# Editing a nanobody against Tumebacillus FliJ

Target, the flagellar FliJ protein from Tumebacillus: MSVRLESLHKITDLKNRLTQQANWQYTESLRNLETEREKLQNLLASHEEAVLELHNMTMEGVSAQELHGWMQFMLSQRSLIERQNHLIEGKRSECTEKRQEMTECYLEEQKWVKLKGRRLEEHQAWLNKLAQESLDEIAVTGYQRTKG

Starting nanobody (VHH), numbered sequentially along the chain: EVQLQASGGGFVQPGGSLRLSCAASGYTLSLYNMGWFRQAPGKEREFVSAISAGPGSKTYYADSVKGRFTISRDNSKNTVYLQMNSLRAEDTATYYCAPSLSSGIYTGKPLGGYWGQGTQVTVSS

The predicted pose of the binder on its target:
Amino acid sequence: MSVRLESLHKITDLKNRLTQQANWQYTESLRNLETEREKLQNLLASHEEAVLELHNMTMEGVSAQELHGWMQFMLSQRSLIERQNHLIEGKRSECTEKRQEMTECYLEEQKWVKLKGRRLEEHQAWLNKLAQESLDEIAVTGYQRTKG
Amino acid sequence: EVQLQASGGGFVQPGGSLRLSCAASGYTLSLYNMGWFRQAPGKEREFVSAISAGPGSKTYYADSVKGRFTISRDNSKNTVYLQMNSLRAEDTATYYCAPSLSSGIYTGKPLGGYWGQGTQVTVSS
Repeated sequence: MSVRLESLHKITDLKNRLTQQANWQYTESLRNLETEREKLQNLLASHEEAVLELHNMTMEGVSAQELHGWMQFMLSQRSLIERQNHLIEGKRSECTEKRQEMTECYLEEQKWVKLKGRRLEEHQAWLNKLAQESLDEIAVTGYQRTKG
Repeated sequence: EVQLQASGGGFVQPGGSLRLSCAASGYTLSLYNMGWFRQAPGKEREFVSAISAGPGSKTYYADSVKGRFTISRDNSKNTVYLQMNSLRAEDTATYYCAPSLSSGIYTGKPLGGYWGQGTQVTVSS
């Protein structure tokens, strides 16, 4: 079945747009992952600061009430850090999925690009043959007319 | 999608006051070090103030705003504030809130590389 060059051009263009959309979705997934990693970095830094502060307080003397408050705060931090780690694992899996979808779109696009390329070569070869036949016809026709 | 929103800017005369708010959804601000940053047209973004996480929250200020600005936190409203008093023309800038990576180093890094729109403060004589 012969597919017109114009149709191949339209299909290739559509596949390119789908690849670009998939690339955008992958890029967005990377940004989302980085956002959650930045939150984790802040939490870890804050937790390290809390540990150091508590250590300094125990060296200088700390009330039971102060210790309780800091321990509750640090338990809340630990809980959030654990949840943040799980969220990051989910975002990492999403990035992997979006990367695979982008790769699949790209490979599909390349298939159509190759088909279009072959049909363009065939069309050019046909045009070259037609041009050569026209030059040959002019030469034959001109020869016959001048003898006549 | 922006998770931190700065608001409360406006036009004010020198010597006036404004209070900026930084609110979040899905983000418990009391567990994070938070900071205010500002950027005037044609200048690099600069640190203004920070507040550490935890019950003994420490506050930090750039030298140019010490004694005039006060950072605070209201955990029940999940909001960080910047009270700006005795405003000067040099305070004119867009103000942004962001997590601070360390309470001892006044560097803000926007979530996902996005600072948001910020809130404009204009002090005109």

All structures and outcomes here come from computation, and none was measured in an experiment.

## 1. G54Y/L111H

The mutant G54Y/L111H came out far behind the starting design in the prediction. The binder's Gly54, in CDR2, had only grazed the target's Phe73, while Leu111, in CDR3, had rested against the target's Thr35 and Lys39. The mutant could not be placed reliably, so its contacts were unknown. A tyrosine may have crowded a spot that held no side chain before, but replacing the leucine with a polar ring could also have contributed.

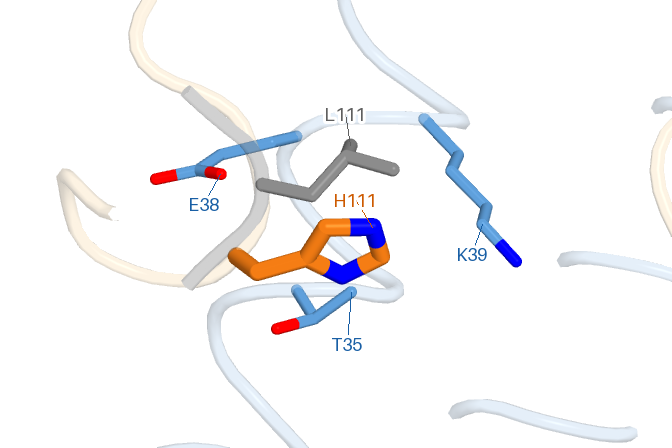
L111H near target Thr35, Glu38 and Lys39, with the mutant laid onto the earlier pose, the old side chain in gray, the new one in orange and target residues in blue. The close-ups each come from a single predicted structure, whose polar contacts are dashed; the text goes by what most predictions agree on, which may be fewer bonds.

## 2. G54L/G112L

With G54L/G112L, the modelled interaction got much weaker, and again no dependable pose emerged. Both edits put a branched hydrophobic side chain in place of a binder glycine. Gly54 had lain beside the target's Phe73, and Gly112, in CDR3, had hydrogen-bonded through its backbone to the target's Thr35 and Glu38. Glycine permits close approaches and backbone angles that leucine does not, so either loop may have been disturbed.

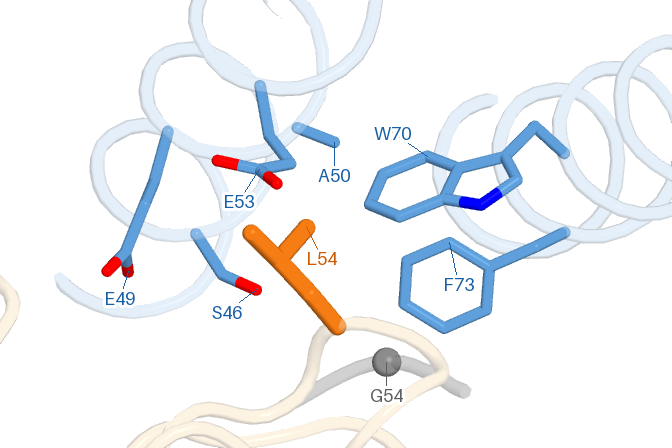
G54L with target Ser46, Glu49, Ala50, Glu53, Trp70 and Phe73.

## 3. G26W/N33L

G26W/N33L was predicted to destabilize the complex. Both positions lie in the binder's CDR1, where Gly26 had made no lasting contact and Asn33 had hydrogen-bonded to the target's Glu49. Leucine is close to asparagine in size but has no polar group to offer a carboxylate, which is one plausible cost. With the pose uncertain and a large tryptophan added at the same time, the cause stayed open.

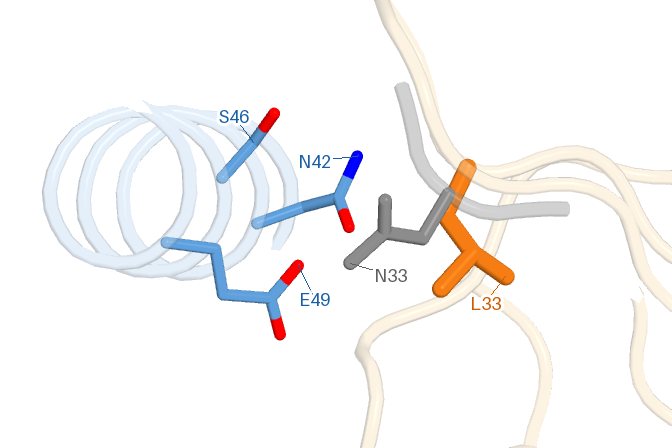
N33L with target Asn42, Ser46 and Glu49.

## 4. N33D/Y106N

N33D/Y106N left the prediction essentially unchanged and was not kept. The binder's Asp33 put a negative charge near the target's Glu49, where asparagine had made a hydrogen bond, and the binder's Tyr27 lost its packing against the target's Lys39. Position 106, in CDR3, had no stable contact with either side chain. These contacts looked unfavorable and did not explain the tie, though they suggested that the Asn33 bond was not indispensable.

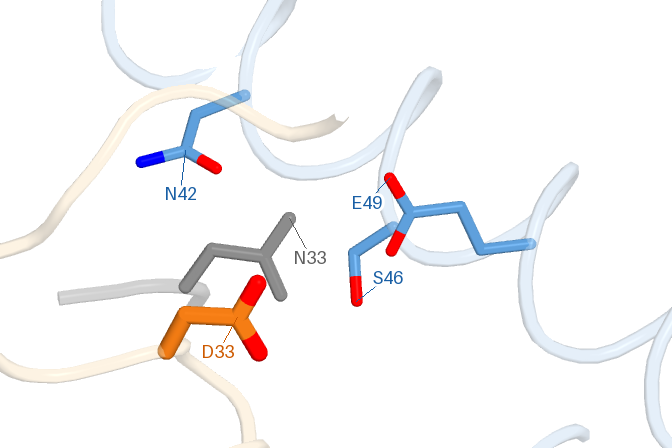
N33D with target Asn42, Ser46 and Glu49.

## 5. K58Y/L101I

The mutant K58Y/L101I finished about level with the starting design, which stayed in place. In the binder's CDR2, Lys58 had formed a salt bridge with the target's Glu53. Tyrosine replaced that with a hydrogen bond and packing against the same glutamate, apparently a fair exchange. Ile101, in CDR3, only brushed the target, as leucine had. Elsewhere, the binder's Asn33 gained a hydrogen bond to the target's Ser46, and Leu111 came away from the target's Lys39.

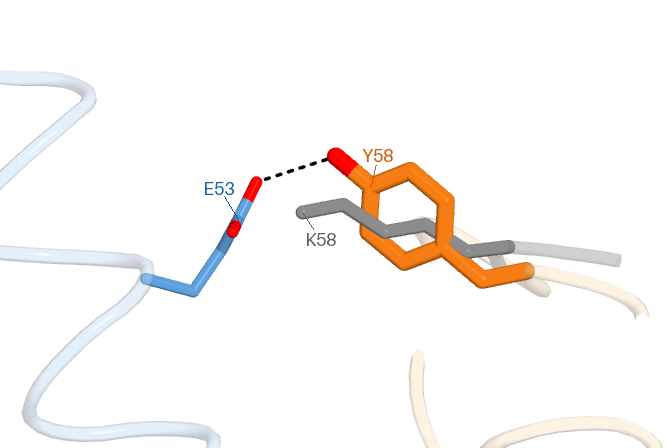
K58Y with target Glu53.

## 6. A53M/G113N

A53M/G113N made no appreciable difference to the modelled interaction and was set aside. The binder's Ala53, in CDR2, had packed against the target's Phe73, and the longer methionine also reached Ser46 and Glu49. Asn113, in CDR3, lost the glycine's faint touch on the target's Glu38.

The pose shifted as well. The binder's Tyr114 found a hydrogen bond to the target's Glu38, Leu111 traded the target's Lys39 for Asn42, and Tyr32 left the target's Leu80. The gains and losses seem to have cancelled.

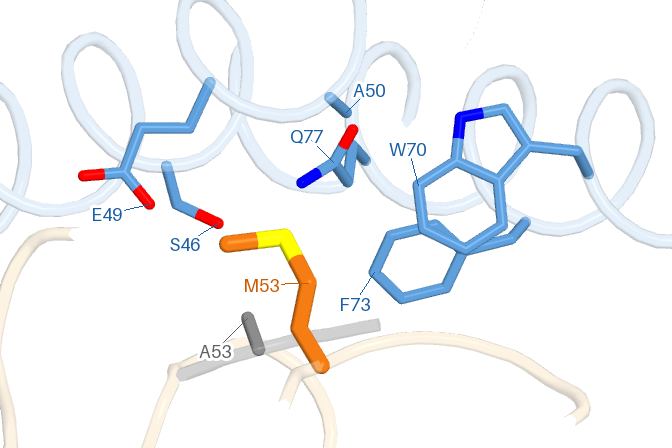
A53M with target Ser46, Glu49, Ala50, Trp70, Phe73 and Gln77.

## 7. K58R/P110G

K58R/P110G came out ahead in the prediction and became the best design so far. The binder's Arg58 kept the salt bridge to the target's Glu53 and added packing against it, as suits a broad, flat guanidinium group. In CDR3, Gly110 gave up the proline's marginal contact with the target's Glu38, and Leu111 left the target's Lys39.

CDR1 also engaged more closely: Leu31 gained packing and a backbone hydrogen bond with the target's Gln77, and Asn33 a backbone hydrogen bond with the target's Ser46. The arginine, a more flexible CDR3 or both could have been responsible.

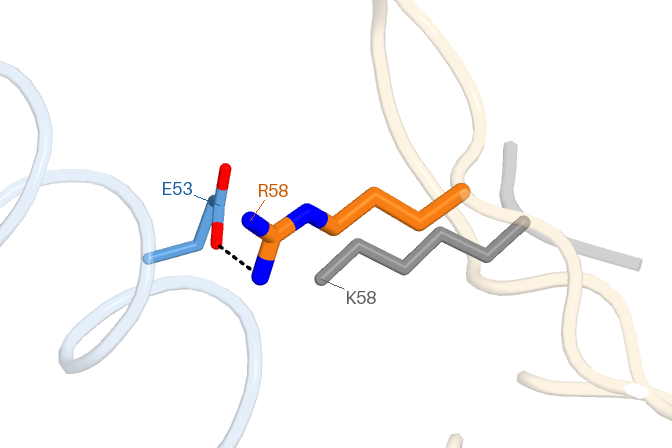
K58R with target Glu53.

## 8. S102T/I105G

Adding S102T/I105G made the modelled interaction stronger, and both CDR3 edits were carried forward. The binder's Ser102 had hydrogen-bonded to the target's Glu49. Threonine kept such a bond and added a backbone hydrogen bond and packing against the same residue. It retains the hydroxyl that suits a carboxylate, while its methyl group adds surface and restricts the backbone. Position 105 had no persistent contact before or after, although the glycine may have helped by changing the loop's shape.

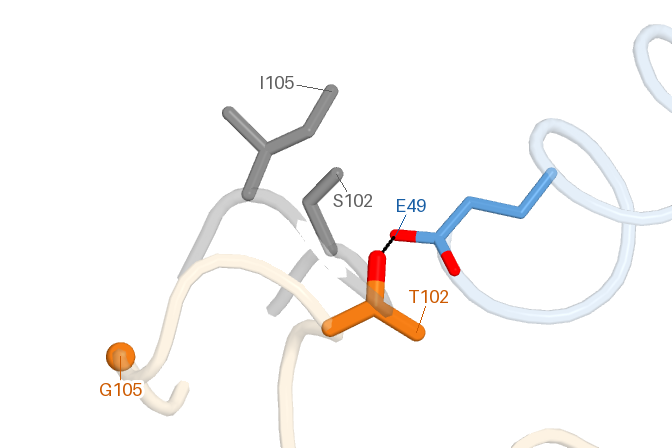
S102T/I105G with target Glu49.

## 9. G54P/R58F

By the score, G54P/R58F was far inferior to the best design so far, and it had no trustworthy pose. Phenylalanine could not reproduce the salt bridge from the binder's Arg58 to the target's Glu53, nor the hydrogen bond that tyrosine had offered there. Proline at binder position 54, near the target's Phe73, would have sharply restricted the CDR2 backbone just before Pro55. Either change might have been enough to cause the loss.

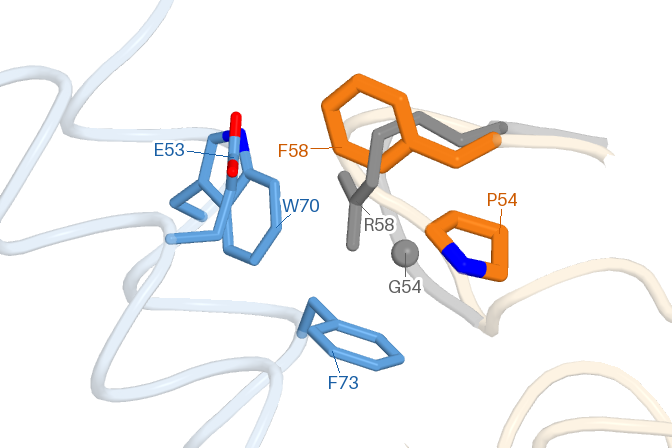
G54P/R58F with target Glu53, Trp70 and Phe73, the mutant laid onto the earlier pose.

## 10. Y32L/T107Q

Y32L/T107Q was predicted to neither stabilize nor destabilize the complex, and was not adopted. The binder's Leu32, in CDR1, packed against the target's Asn42 and Leu43 just as tyrosine had, suggesting that an aromatic ring was not essential. In CDR3, Gln107 lost the threonine's light contacts with the target's Glu38, Gln41 and Asn42, and Lys109 lost a backbone hydrogen bond to Glu38, with little apparent net cost.

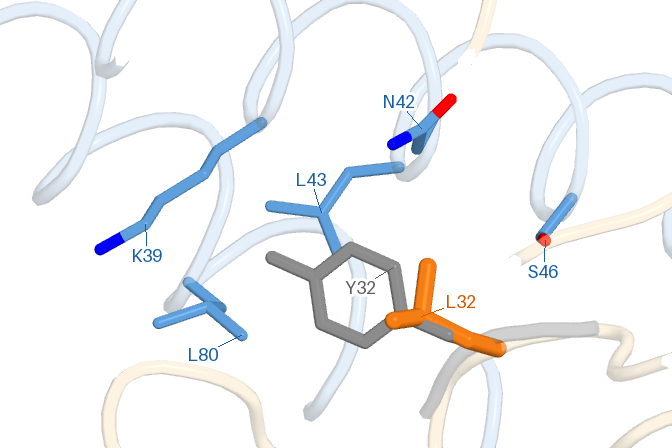
Y32L with target Lys39, Asn42, Leu43, Ser46 and Leu80.

## 11. Y32F/G108Y

The prediction put Y32F/G108Y far behind the best design so far. The binder's Phe32 still packed against the target's Asn42 and Leu43 and also reached Leu80, whereas Tyr108, in CDR3, lost the glycine's slight contact with the target's Glu38. The pose moved, and although the binder's Leu101 gained packing on the target's Ala45, Thr102 lost its packing on Glu49 and Lys109 its backbone bond to Glu38.

Losing the hydroxyl at position 32 seemed an insufficient explanation, since leucine had been tolerated. The large ring at 108 may have disturbed CDR3, but its effect was not isolated.

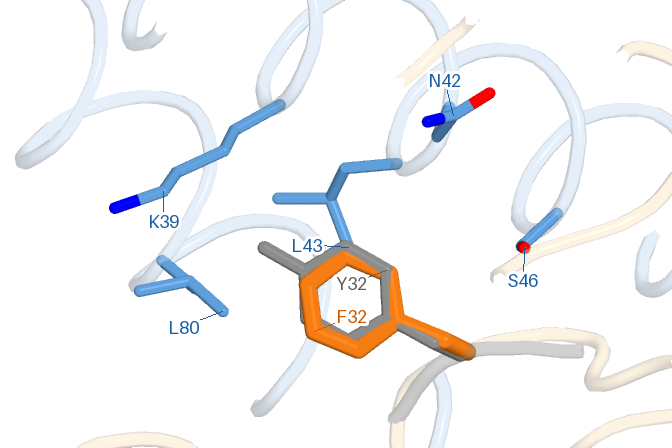
Y32F with target Lys39, Asn42, Leu43, Ser46 and Leu80.

## 12. Y32F/P99S

Y32F/P99S greatly weakened the modelled interaction and left the pose unresolved. The binder's Tyr32 had packed against the target's Asn42 and Leu43, and Pro99, at the start of CDR3, against the same Asn42. A small, polar serine may have removed useful nonpolar surface there. However, Phe32 was common to this mutant and the previous one, so the seemingly conservative edit could not be cleared.

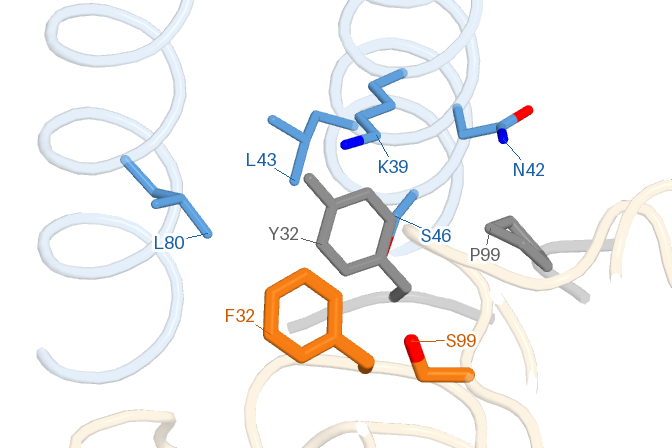
Y32F/P99S with target Lys39, Asn42, Leu43, Ser46 and Leu80.

## 13. S30K/L31I

The CDR1 pair S30K/L31I was predicted to destabilize the complex severely, with no convincing placement of the binder. Its Ser30 had just reached the target's Phe73, while Leu31 had packed against Phe73, Ser76, Gln77 and Leu80 and made a backbone hydrogen bond to Gln77. Isoleucine branches closer to the backbone and might have hindered that bond. Alternatively, a long, charged lysine may have fitted poorly beside the target's aromatic ring.

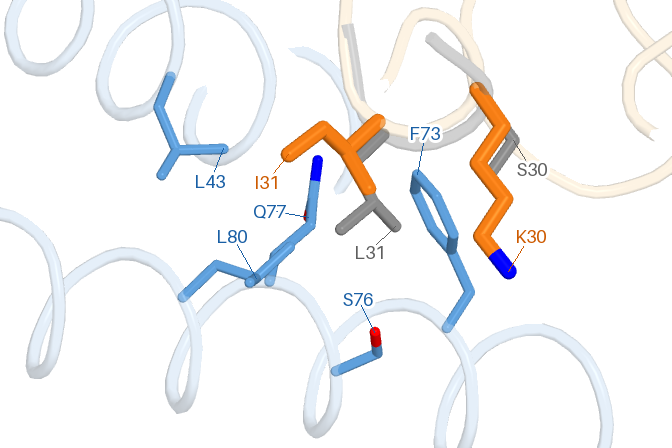
S30K/L31I with target Leu43, Phe73, Ser76, Gln77 and Leu80.

## 14. P55A/G108D

With P55A/G108D, the design fell far behind in the prediction and lost its defined pose. The binder's Pro55, in CDR2, had lain against the target's Trp70 and Phe73. Proline rings pack well on aromatic faces, and alanine offers less surface and less rigidity. Meanwhile, Asp108 brought a negative charge to a binder position that had skimmed the target's Glu38. Both were plausible penalties, and the mutant could not separate them.

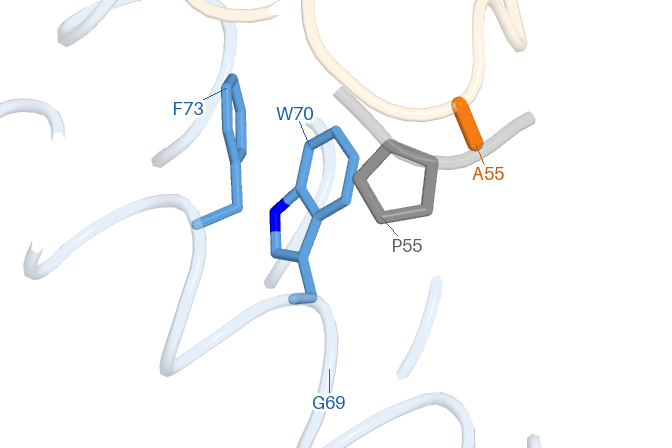
P55A with target Gly69, Trp70 and Phe73.

## 15. Y32R/T107S

Y32R/T107S proved much inferior by the score. The binder's Arg32 left the tyrosine's site on the target's Asn42 and Leu43, packing instead against Ser46 and Glu49 and forming a salt bridge with the latter. Ser107 made only a glancing contact, also with Glu49.

The whole pose changed. The binder's Tyr27 moved from the target's Lys39 to Asn42, and Leu31 gave up its Phe73 packing and Gln77 bond for contacts with Leu43 and Ser46. The new salt bridge apparently could not make up for displacing CDR1.

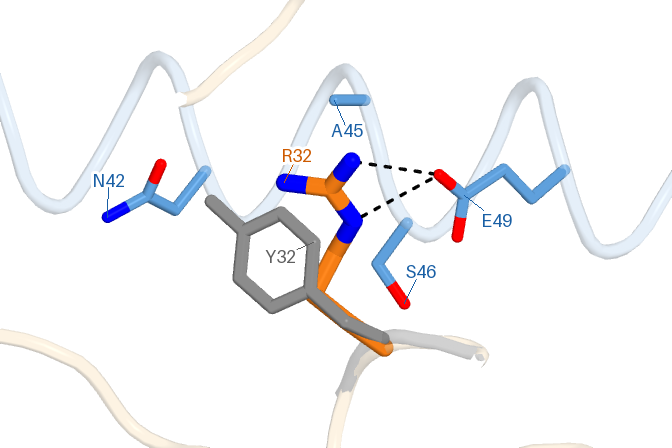
Y32R with target Asn42, Ala45, Ser46 and Glu49, the old binder laid onto the new pose.

## 16. P99L/G108V

P99L/G108V roughly tied with the best design so far and was not retained. The binder's Leu99 kept the proline's packing on the target's Asn42 and extended to Lys39, while Val108 made no lasting contact. In a shifted pose, the binder's Asn33 and Ser100 gained backbone hydrogen bonds to Asn42, but Asn33 left the target's Ser46 and Arg58 lost its packing on Glu53. Neither Pro99 nor Gly108 was therefore strictly required, and nonpolar surface at 99 may have mattered more than the ring.

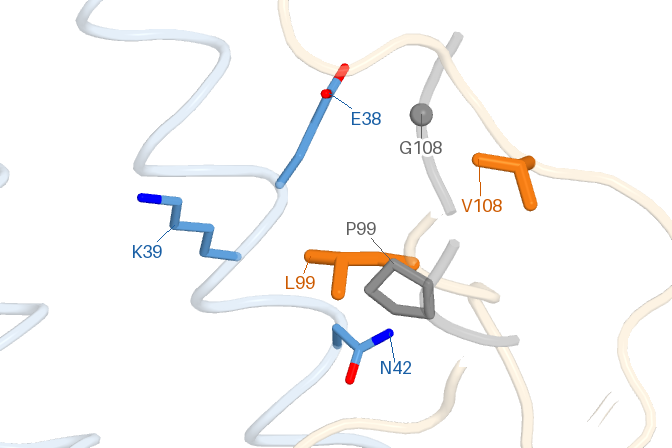
P99L/G108V with target Glu38, Lys39 and Asn42.

## 17. L31G/L111K

L31G/L111K was predicted to stabilize the complex and became the best design so far. The binder's Gly31 gave up all the leucine's packing on the target's Phe73, Ser76, Gln77 and Leu80, yet kept the backbone hydrogen bond to Gln77. Nearby, the binder's Thr28 now packed against Leu80, suggesting that CDR1 had settled differently once the side chain was gone.

Leu111 had no longer held a stable contact, and Lys111 lightly touched the target's Glu38, although the binder's Lys109 lost its backbone bond there. Positive charge near that glutamate may have helped, but no salt bridge appeared, and neither edit could be credited alone.

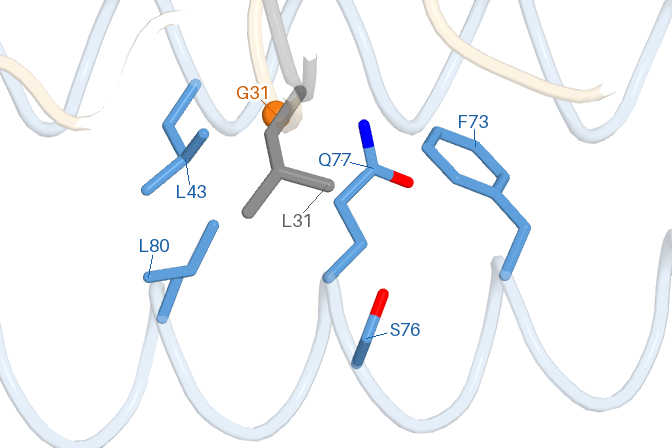
L31G with target Leu43, Phe73, Ser76, Gln77 and Leu80.

## 18. G31S/G54R

After G31S/G54R, the modelled interaction was far weaker, no reliable pose remained, and the edits were dropped. The binder's Gly31 had bonded through its backbone to the target's Gln77, and Gly54 had sat at the edge of the target's Phe73. Position 31 had earlier accommodated leucine, so the size of serine was an unlikely cause. Suspicion fell more on position 54, where tyrosine, leucine, proline and now arginine had all accompanied large losses, though always alongside another edit.

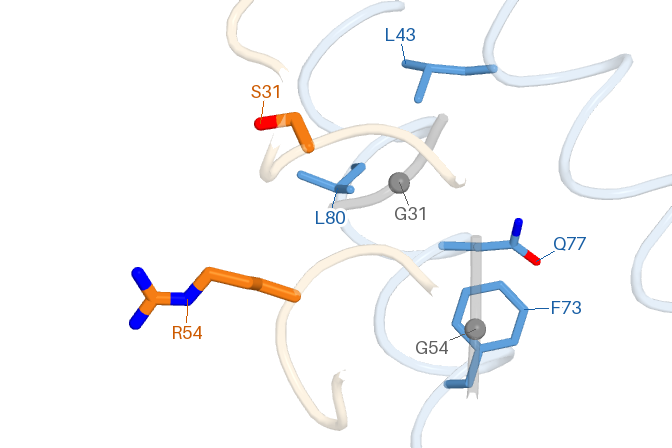
G31S/G54R with target Leu43, Phe73, Gln77 and Leu80.

## The best design and what the target favors

The best design overall was mutant 17, carrying L31G/K58R/S102T/I105G/P110G/L111K. It came out far ahead of the starting design in the prediction, with a moderately confident interface.

Final sequence: EVQLQASGGGFVQPGGSLRLSCAASGYTLSGYNMGWFRQAPGKEREFVSAISAGPGSRTYYADSVKGRFTISRDNSKNTVYLQMNSLRAEDTATYYCAPSLTSGGYTGKGKGGYWGQGTQVTVSS

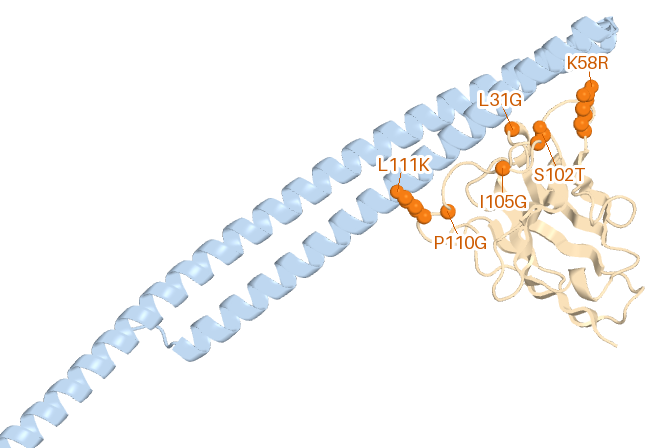
The whole final complex, with the target in pale blue, the binder in pale orange and the side chains that differ from the start as orange spheres.

The predictions favored a binder that met the acidic residues on this helical surface with hydrogen-bond donors and some packing. Arg58 paired with the target's Glu53, Thr102 and Asn33 bonded to Glu49 with Leu101 packed alongside, and Tyr114 bonded to Glu38. The binder's Gln3, Gly26 and Tyr27 gathered around the target's Lys39, and Thr107 bonded to Asn42.

Packing called for compact or nonpolar side chains: Ala53 and Pro55 on the target's Phe73, with Pro55 also on Trp70; tyrosine or leucine at 32 on Asn42 and Leu43; proline or leucine at 99 on Asn42; and Thr28 on Leu80. At position 31, the backbone bond to the target's Gln77 appeared to matter more than a side chain.

Because edits came in pairs, the cautions are inferences. The predictions most consistently favored keeping Gly54. They also argued against arginine or phenylalanine at 32, against tyrosine or aspartate at 108, and against side chains that cannot hydrogen-bond at 33 and 58. Extra contacts that came with a shifted pose brought no predicted gain, so the favored route was to refine the existing contacts while keeping the loops in place.